# Side-chain choices in a nanobody against a bacterial PTS EIIA domain

The starting design was a 124-residue nanobody (VHH), and its target was a bacterial PTS EIIA type-2 domain-containing protein. All structures and binding effects described here were predicted by computation rather than measured.

Target sequence: MRLFSLIAEDLVLLDVKAGERNSALREMVTALKRAKKISKDKELYDKLLKRENEGSTAVGGGFAIPHAKHKGIKNPVVLVALSRRGVEFHAPDGKPVRFFFFVVSHPADPGLNLRILAAIAHLLRKSSALAERLAGAETARQVLDVIRQEEESLHEG

Starting nanobody: QVQLQESGGGLVQAGGSLRLSCTTSGRTFSVQSVSWFRQAPGEEREFVGAILTFINETYYADSVKGRFTISRDNAKNTFYLQMNSLKTEDTAVYYCAAALKLSDSFLEENYNYWGQGTQVTVSS

In silico complex, binder last:
């Protein structure tokens, strides 16, 4: 699976304005609705909060992978969000989160959900330059180019 | 190296509950997934459920979904399998296993380290 192929330009949020978890998640859900990927945004937002309350999806290094299953999504979507100020997201390293991979998938396909999360985890673990390069990106196209290039370099060894 | 040790198995009546523990030691920081498998006499080992250690995301086989829950206690380096509404077909040796890499499936070949197993017997 190529993670880059799941992210369109209208699914890049260049600067999350909120500094705290719940408001940041609302901005990301609003961005999905604005891109016409969902219609029941309150339902999705509530499921997202419920999942985060079970344990933060922050994974350290300034990254988080908020995710929820939503019957209103037939095909999985990945939204990438950046935050210049950082978001208090209860990360295990105690640092604010600046980079989000927001994943929404249908509950009937847990194997696809696993493949997407595994692809993100592989990218985050293996790409030492990802955070620095994303921090320097100024457009949605640049964000997508960074992700594509870093994912492609993993196949070169 | 990662070492795993299961405990908490035993005899329980159908409809009852049991909690298994999987204590991990060694280079546990490198573990990306911990899974539970089970094997009944004369059968192949089958997947029960998994947790992705970096985000605590859980997955379950259809046969146990809604009845079994995986959790962890990081301070004790221990993963739990809470088994509720037990059925006689849940009788098996239960194993925990650790993977150093995530893959797109929970096949037993993807797991690098295995515990010795703990017997769960569900009587009618």
């Amino acid at each position: 699976m190529r993670l880059f192929s799941l992210i369109a330009e209208d699914l890049v949020l260049l600067d999350v304005k909120a500094g705290e978890r719940n408001s940041a998640l609302r901005e990301m859900v609003t961005a999905l609705k604005r891109a016409k990927k969902i219609s029941k945004d309150k339902e999705l937002y509530d499921k997202l909060l419920k999942r985060e309350n079970e344990g933060s999806t922050a994974v350290g290094g300034g990254f988080a992978i908020p995710h929820a299953k939503h019957k209103g999504i037939k095909n999985p979507v990945v939204l990438v969000a950046l935050s210049r100020r950082g978001v208090e997201f209860h990360a295990p390293d105690g640092k604010p989160v600046r980079f989000f991979f927001f994943v929404v998938s249908h509950p009937a396909d847990p194997g696809l959900n696993l493949r997407i999360l595994a692809a993100i985890a592989h990218l985050l673990r293996k790409s030492s330059a990802l955070a620095e390069r994303l921090a320097g990106a100024e457009t949605a196209r640049q964000v997508l180019d960074v992700i594509r290039q870093e994912e492609e370099s993993l196949h070169e060894g | 190296q990662v070492q795993l040790q299961e405990s908490g198995g035993g005899l329980v009546q159908a409809g009852g509950s049991l909690r298994l523990s999987c204590t991990t030691s060694g280079r546990t920081f490198s573990v990306q997934s911990v899974s539970w498998f089970r094997q009944a006499p004369g059968e192949e080992r089958e997947f029960v459920g998994a947790i992705l250690t970096f985000i605590n995301e859980t997955y379950y086989a259809d046969s146990v979904k809604g009845r079994f829950t995986i959790s962890r206690d990081n301070a004790k380096n221990t993963f739990y399998l809470q088994m509720n509404s037990l059925k006689t077909e849940d009788t098996a040796v239960y194993y925990c296993a650790a993977a150093l890499k995530l893959s797109d499936s929970f096949l037993e070949e993807n797991y690098n380290y295995w515990g010795q197993g703990t017997q769960v017997t569900v009587s009618s």

Residues are numbered sequentially along each chain, not by an antibody scheme. The nanobody sat on the target mainly through CDR2 and CDR3. In CDR2, Glu57 formed a salt bridge with target Arg51 and a hydrogen bond to target His67. Binder Phe54 and Ile55 covered a largely nonpolar patch comprising target Val59, Ile65, His67 and Ala121. Binder Leu52, Tyr59 and Phe106 gathered around target Leu114, while Leu102 and Asp104 of CDR3 met target Ala118 and Arg115, respectively.

Every substitution below was made in the binder and compared with the parent sequence, meaning the best design up to that point.

## 1. Glu57→Asp

Glu57→Asp appeared to improve predicted binding. The shorter acid kept the salt bridge to target Arg51, along with the hydrogen bond and packing at target His67. Elsewhere, binder Leu102 reached target Leu114, while binder Ile55 left target Val59 and binder Tyr59 lost a hydrogen bond to target Asn113. Aspartate may have made the same polar pairings with less flexibility to give up. Asp57 was carried forward.

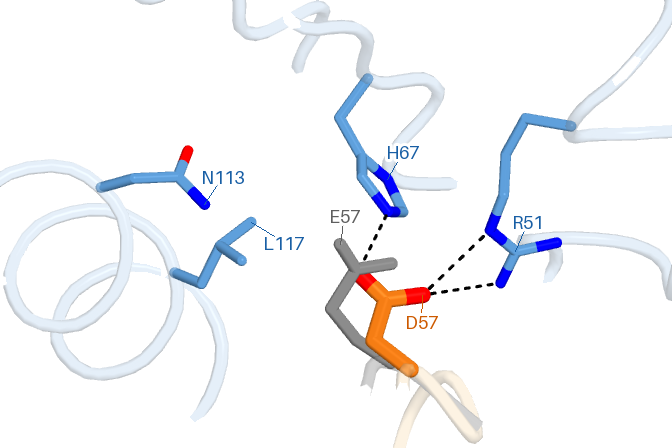
Glu57→Asp is shown with the old side chain in gray, the new one in orange, and target Arg51, His67, Asn113 and Leu117 in blue. In every panel, a dashed line is a polar contact in that particular model; a bond that most other predictions lack is treated as absent in the text.

## 2. Ile55→Leu

The Ile55→Leu design was predicted to bind about as strongly as the parent sequence. Leucine preserved this CDR2 position's backbone hydrogen bond to target Arg51 and its contacts with target His67 and Leu117, and added target Thr57, Val59 and Ile65. Binder Phe54, however, came off target Leu117. Wider contact brought no evident benefit, and Ile55 stayed.

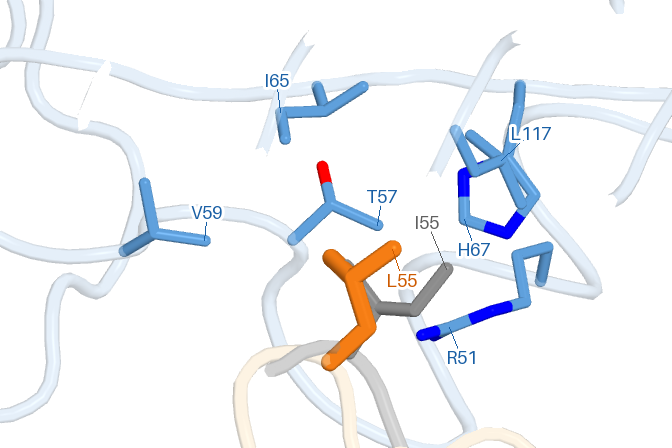
Ile55→Leu is shown among target Arg51, Thr57, Val59, Ile65, His67 and Leu117.

## 3. Ile55→Phe

With Ile55→Phe, the modelled complex appeared far less stable than that of the parent sequence. The backbone bond to target Arg51 survived, but the ring traded target His67 for Ile65 and Ala121. Neighbouring binder Phe54 moved from target Ile65 and Leu117 to Val59 and Leu124, and binder Leu102 lost target Leu114. A second ring probably crowded the first out of place.

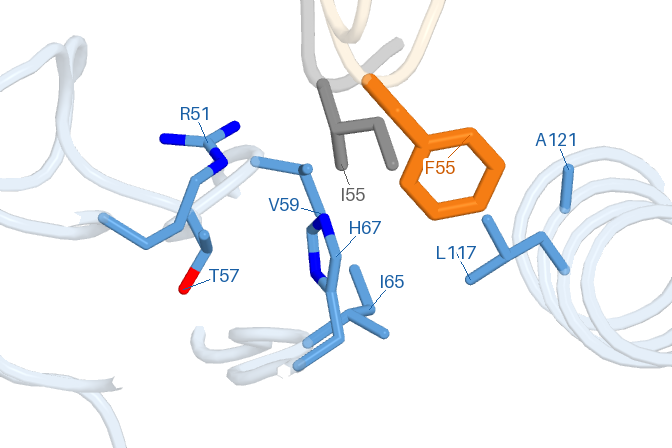
Ile55→Phe is shown with nearby target residues, including Arg51, Ile65, His67, Leu117 and Ala121.

## 4. Tyr59→Ala + Asn112→Asp

Against the parent sequence, Tyr59→Ala + Asn112→Asp was predicted to be much the weaker binder. Tyr59 in CDR2 had rested on target Leu114, whereas Asn112 in CDR3 had no lasting contact. The variant could not be placed reliably on the target. Losing aromatic cover over Leu114 is a plausible cause, but the added charge cannot be excluded.

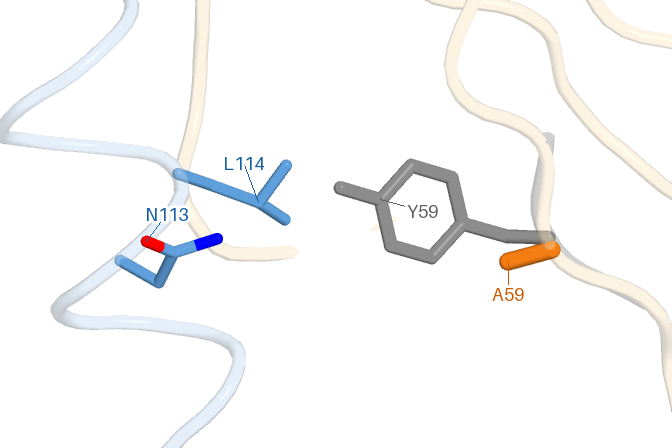
Tyr59→Ala is overlaid on the parent pose beside target Asn113 and Leu114.

## 5. Phe29→Ser + Tyr59→Ala

For Phe29→Ser + Tyr59→Ala, the prediction was a large loss of affinity. In CDR1, the backbone of Phe29 had hydrogen-bonded to target Arg125, while serine made no persistent contact. Binder Ala59 still touched target Leu114, though a methyl group offers much less surface than a ring. Binder Leu102 lost Leu114, and binder Asp57 gained target Leu117. Tyr59→Ala was common to this design and the previous one, which casts suspicion on it without isolating it.

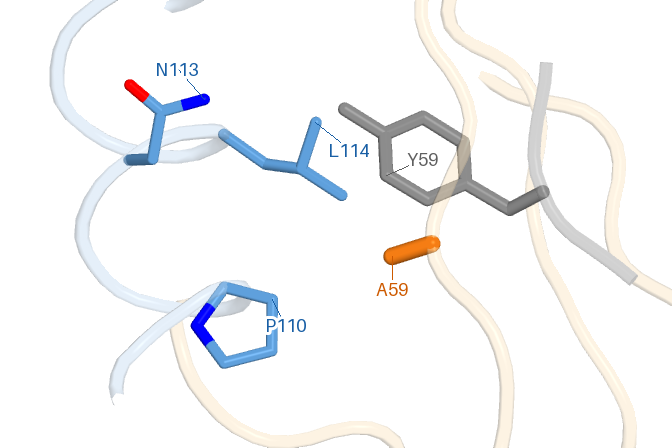
Tyr59→Ala is shown near target Pro110, Asn113 and Leu114.

## 6. Leu52→Tyr + Asp104→Met

Leu52→Tyr + Asp104→Met appeared to impair predicted binding severely. Binder Leu52 had lain against target Leu114, and binder Asp104 against target Gly111 and Arg115, forming a salt bridge with the arginine. No dependable binding geometry emerged for the variant. Methionine cannot replace that charge pairing, although the effects of the two substitutions could not be separated here.

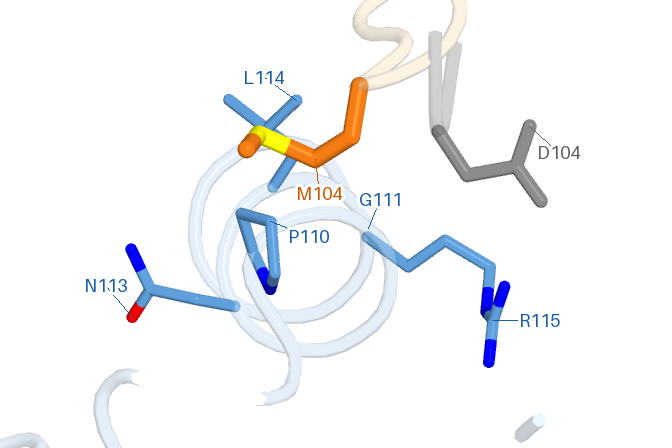
Asp104→Met is overlaid on the parent pose with target Pro110, Gly111, Asn113, Leu114 and Arg115.

## 7. Ile55→His

The Ile55→His design was computed to bind far more weakly than the parent sequence. Isoleucine had fitted against target His67 and Leu117, but with histidine the nanobody's placement became uncertain. Taken with the leucine and phenylalanine results, this suggests a site that accepts branched aliphatic groups more readily than flat rings, polar or not.

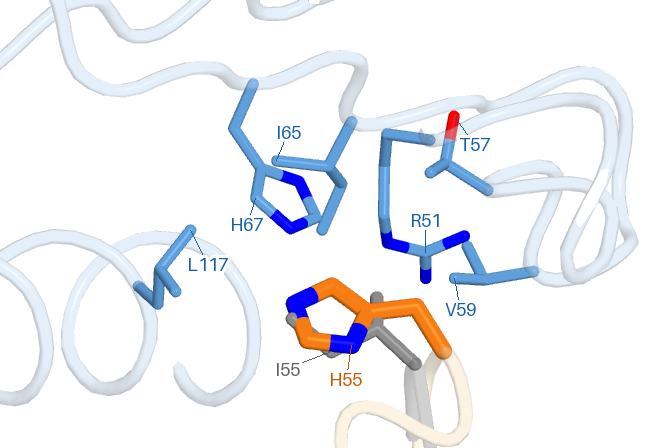
Ile55→His is shown among target Arg51, Thr57, Val59, Ile65, His67 and Leu117.

## 8. Ile55→Phe + Phe106→Leu

Carrying Ile55→Phe + Phe106→Leu, the complex was predicted to be much less stable than that of the parent sequence. The pair altered both the CDR2 contact with target His67 and Leu117 and a CDR3 contact with target Leu114, and no trustworthy pose resulted. Since Ile55→Phe was already damaging alone, little can be inferred about binder position 106.

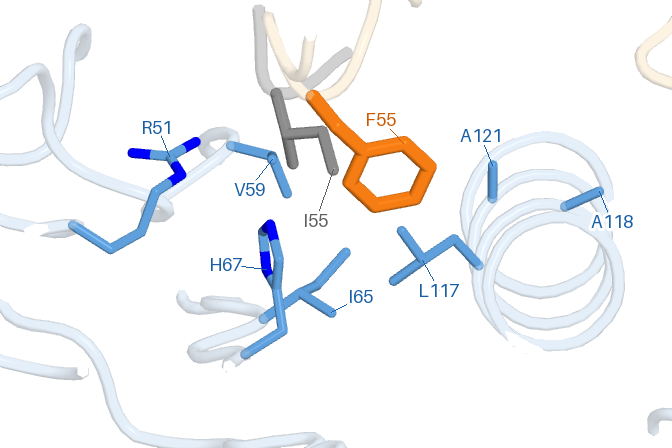
Ile55→Phe is shown with target residues including Arg51, Ile65, His67, Leu117 and Ala118.

## 9. Gln32→Tyr

Compared with the parent sequence, the Gln32→Tyr variant was expected to be the stronger binder. This CDR1 glutamine had only grazed target Ala118, Ala121, His122 and Arg125. Tyrosine settled against the last three and hydrogen-bonded to His122. A broad ring with a polar tip probably suited this mixed surface, even though binder Ile55 lost target His67 and binder Leu102 lost target Leu114. Tyr32 joined Asp57 in the parent sequence.

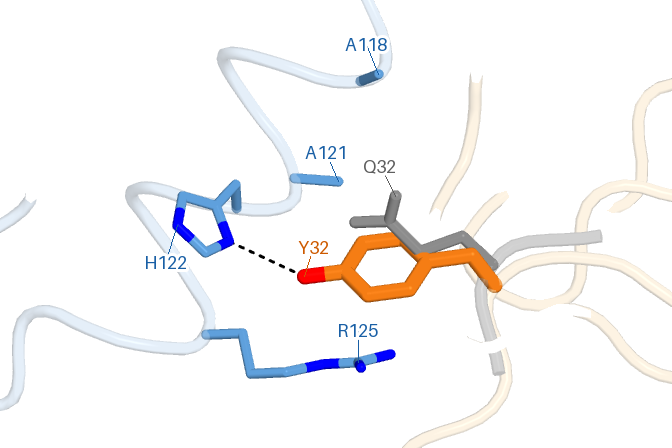
Gln32→Tyr is shown beside target Ala118, Ala121, His122 and Arg125.

## 10. Phe29→Ser + Leu52→Tyr

The predicted outcome of Phe29→Ser + Leu52→Tyr was a gain of affinity. Binder Tyr52 took over the contact with target Leu114, binder position 29 lost its backbone bond to target Arg125, and the pose shifted. Binder Phe54, Ile55 and Leu102 picked up target Ala118, His67 and Leu114, respectively. CDR1 loosened: Val31 lost a backbone bond to target Arg125, and Tyr32 lost target Ala121 and its hydrogen bond to target His122.

Better seating of CDR2 and CDR3 may have outweighed those losses. Neither substitution can take sole credit, and each had earlier belonged to an unfavorable pair, so a pair's result need not apply to its members. Both were carried forward.

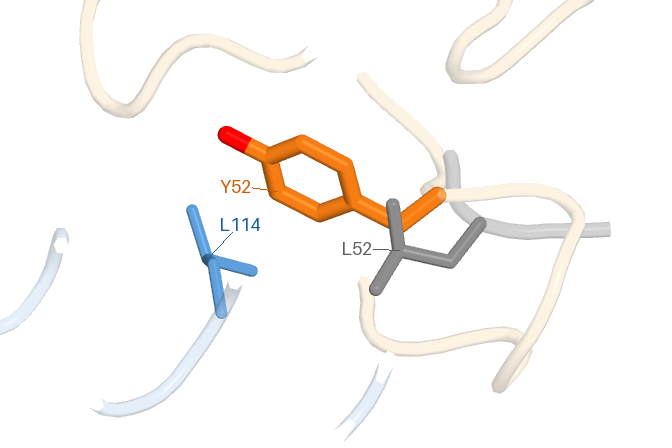
Leu52→Tyr is shown next to target Leu114.

## 11. Ser105→Ile

Ser105→Ile appeared to weaken modelled binding greatly. Neither residue at this CDR3 position engaged the target consistently, but adjacent binder Asp104 lost its packing on target Gly111 and its hydrogen bond to that residue's backbone. The effect was probably indirect, with the bulky, β-branched isoleucine changing the loop's shape.

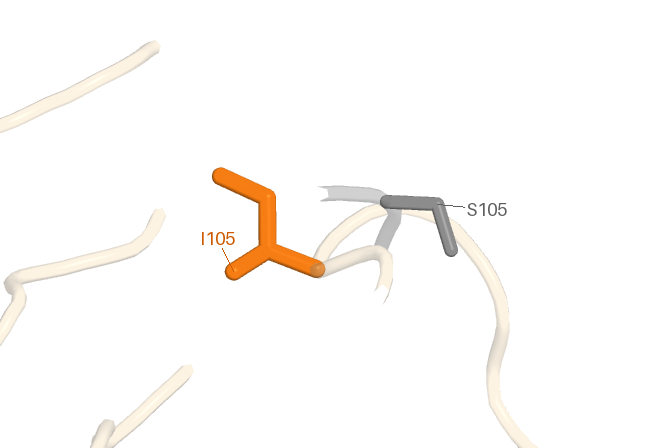
Ser105→Ile is shown with the parent overlaid on the new pose and no target residue near enough to draw.

## 12. Leu102→Met

The Leu102→Met design was predicted to bind much more weakly than the parent sequence. In CDR3, leucine had nestled against target Leu114 and Arg115, whereas methionine only brushed target Leu114 and Ala118. Both side chains are hydrophobic, so leucine's compact, branched shape seems to have mattered.

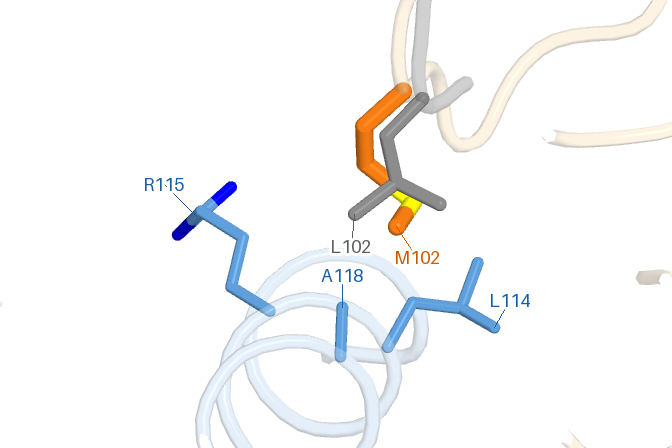
Leu102→Met is shown with target Leu114, Arg115 and Ala118.

## 13. Tyr52→Asp + Ile55→Leu

With Tyr52→Asp + Ile55→Leu, the computed complex looked far less stable than that of the parent sequence. The nanobody adopted a different pose, in which its residue 55 left target Arg51, Ile65 and His67 for Asn113, Leu114 and Leu117. Binder Asp52 still met target Leu114. Because Ile55→Leu had been neutral in an earlier background, placing a charge against this nonpolar residue is the likelier cause.

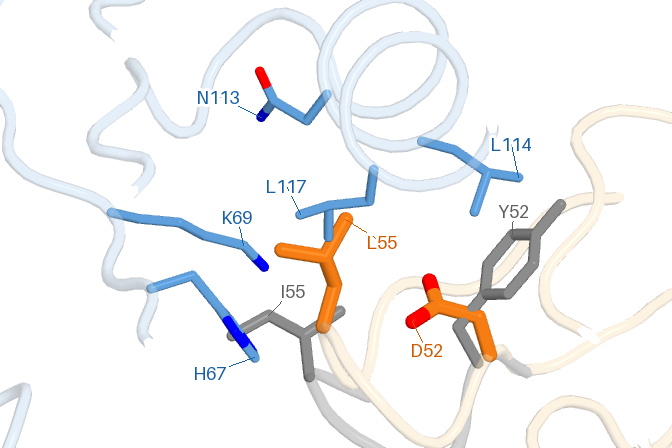
Tyr52→Asp + Ile55→Leu is shown with the parent overlaid on the new pose, near target His67, Lys69, Asn113, Leu114 and Leu117.

## 14. Tyr52→Val

Relative to the parent sequence, Tyr52→Val was predicted to be by far the weaker binder. Valine scarcely reached target Leu114. CDR3 contacts also rearranged: Leu102 exchanged target Arg115 for Ala118, and Asp104 touched Arg115 but lost its hydrogen bond to target Gly111. Valine was probably too small to support the arrangement adopted with tyrosine.

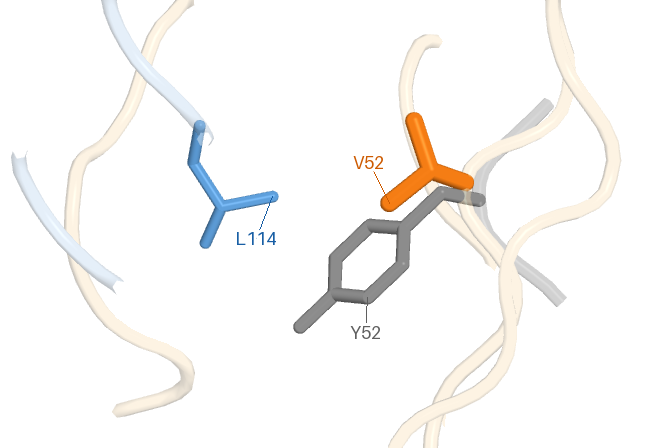
Tyr52→Val is shown beside target Leu114.

## 15. Tyr52→Ile

Tyr52→Ile gave a large predicted loss of affinity. Isoleucine kept contact with target Leu114, yet binder Leu102 again lost target Arg115, and binder Asp104 its bond to target Gly111. Binder Phe54 moved from target Ala118 to Ile65, and new contacts by binder Tyr32 and Ile55 did not compensate. Merely touching Leu114 was apparently insufficient, and tyrosine may also have helped position the surrounding loops.

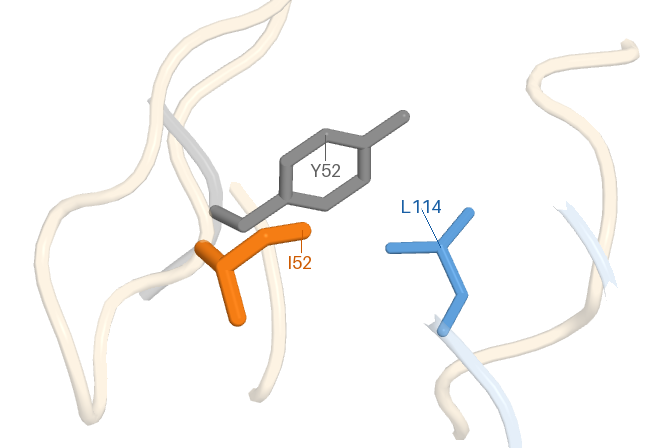
Tyr52→Ile is shown beside target Leu114.

## 16. Phe54→Asn

Phe54→Asn appeared to impair computed binding sharply. The CDR2 ring had covered target Leu117, Ala118 and Ala121, a nonpolar helical face whose small alanines leave room for a large partner. The variant had no well-defined pose, plausibly because a small polar amide could not replace that packing.

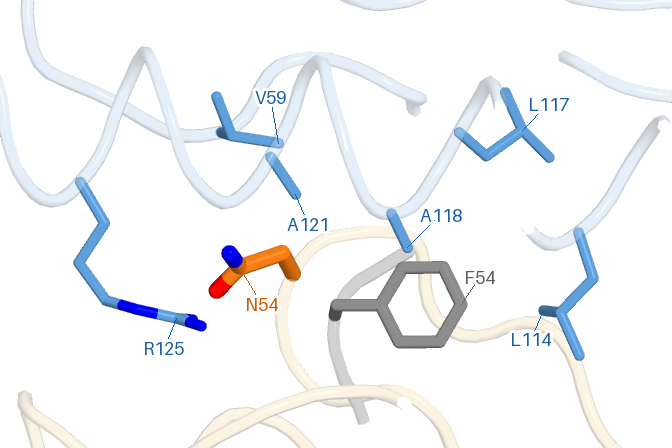
Phe54→Asn is shown with target Val59, Leu114, Leu117, Ala118, Ala121 and Arg125.

## The final design and what the target wants

Design 10 was the best overall, combining Phe29→Ser + Gln32→Tyr + Leu52→Tyr + Glu57→Asp. It was predicted to bind far better than the starting nanobody, and its interface was modelled with confidence.

Final nanobody: QVQLQESGGGLVQAGGSLRLSCTTSGRTSSVYSVSWFRQAPGEEREFVGAIYTFINDTYYADSVKGRFTISRDNAKNTFYLQMNSLKTEDTAVYYCAAALKLSDSFLEENYNYWGQGTQVTVSS

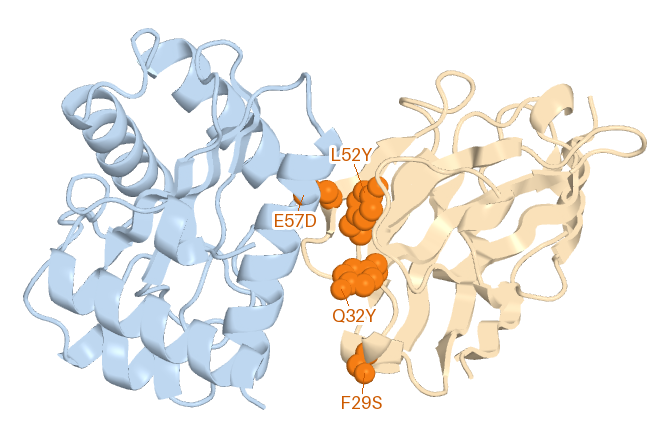
The final complex is shown with the target in pale blue, the binder in pale orange, and side chains that differ from the start as orange spheres.

The predictions favored well-fitted hydrophobic cover over the target helix from Pro110 to Ala121. The binder supplied it with aromatic Tyr52 on target Leu114, aromatic Phe54 across target Leu117, Ala118 and Ala121, and branched Leu102 against target Leu114 and Arg115. Beside the helix, they favored isoleucine or leucine at binder position 55 and a short acid at 57 to pair with target Arg51 and His67. Binder Asp104 added a hydrogen bond to the backbone of target Gly111. Tyrosine at binder position 32 helped when introduced, although it was not a main contact in the final pose.

In the binder, the predictions disfavored rings at 55, valine or isoleucine in place of Tyr52, a small polar residue at 54, methionine at 102 and isoleucine at the non-contacting position 105. Replacing binder Tyr59 or Asp104 also looked risky, though that evidence came only from paired substitutions.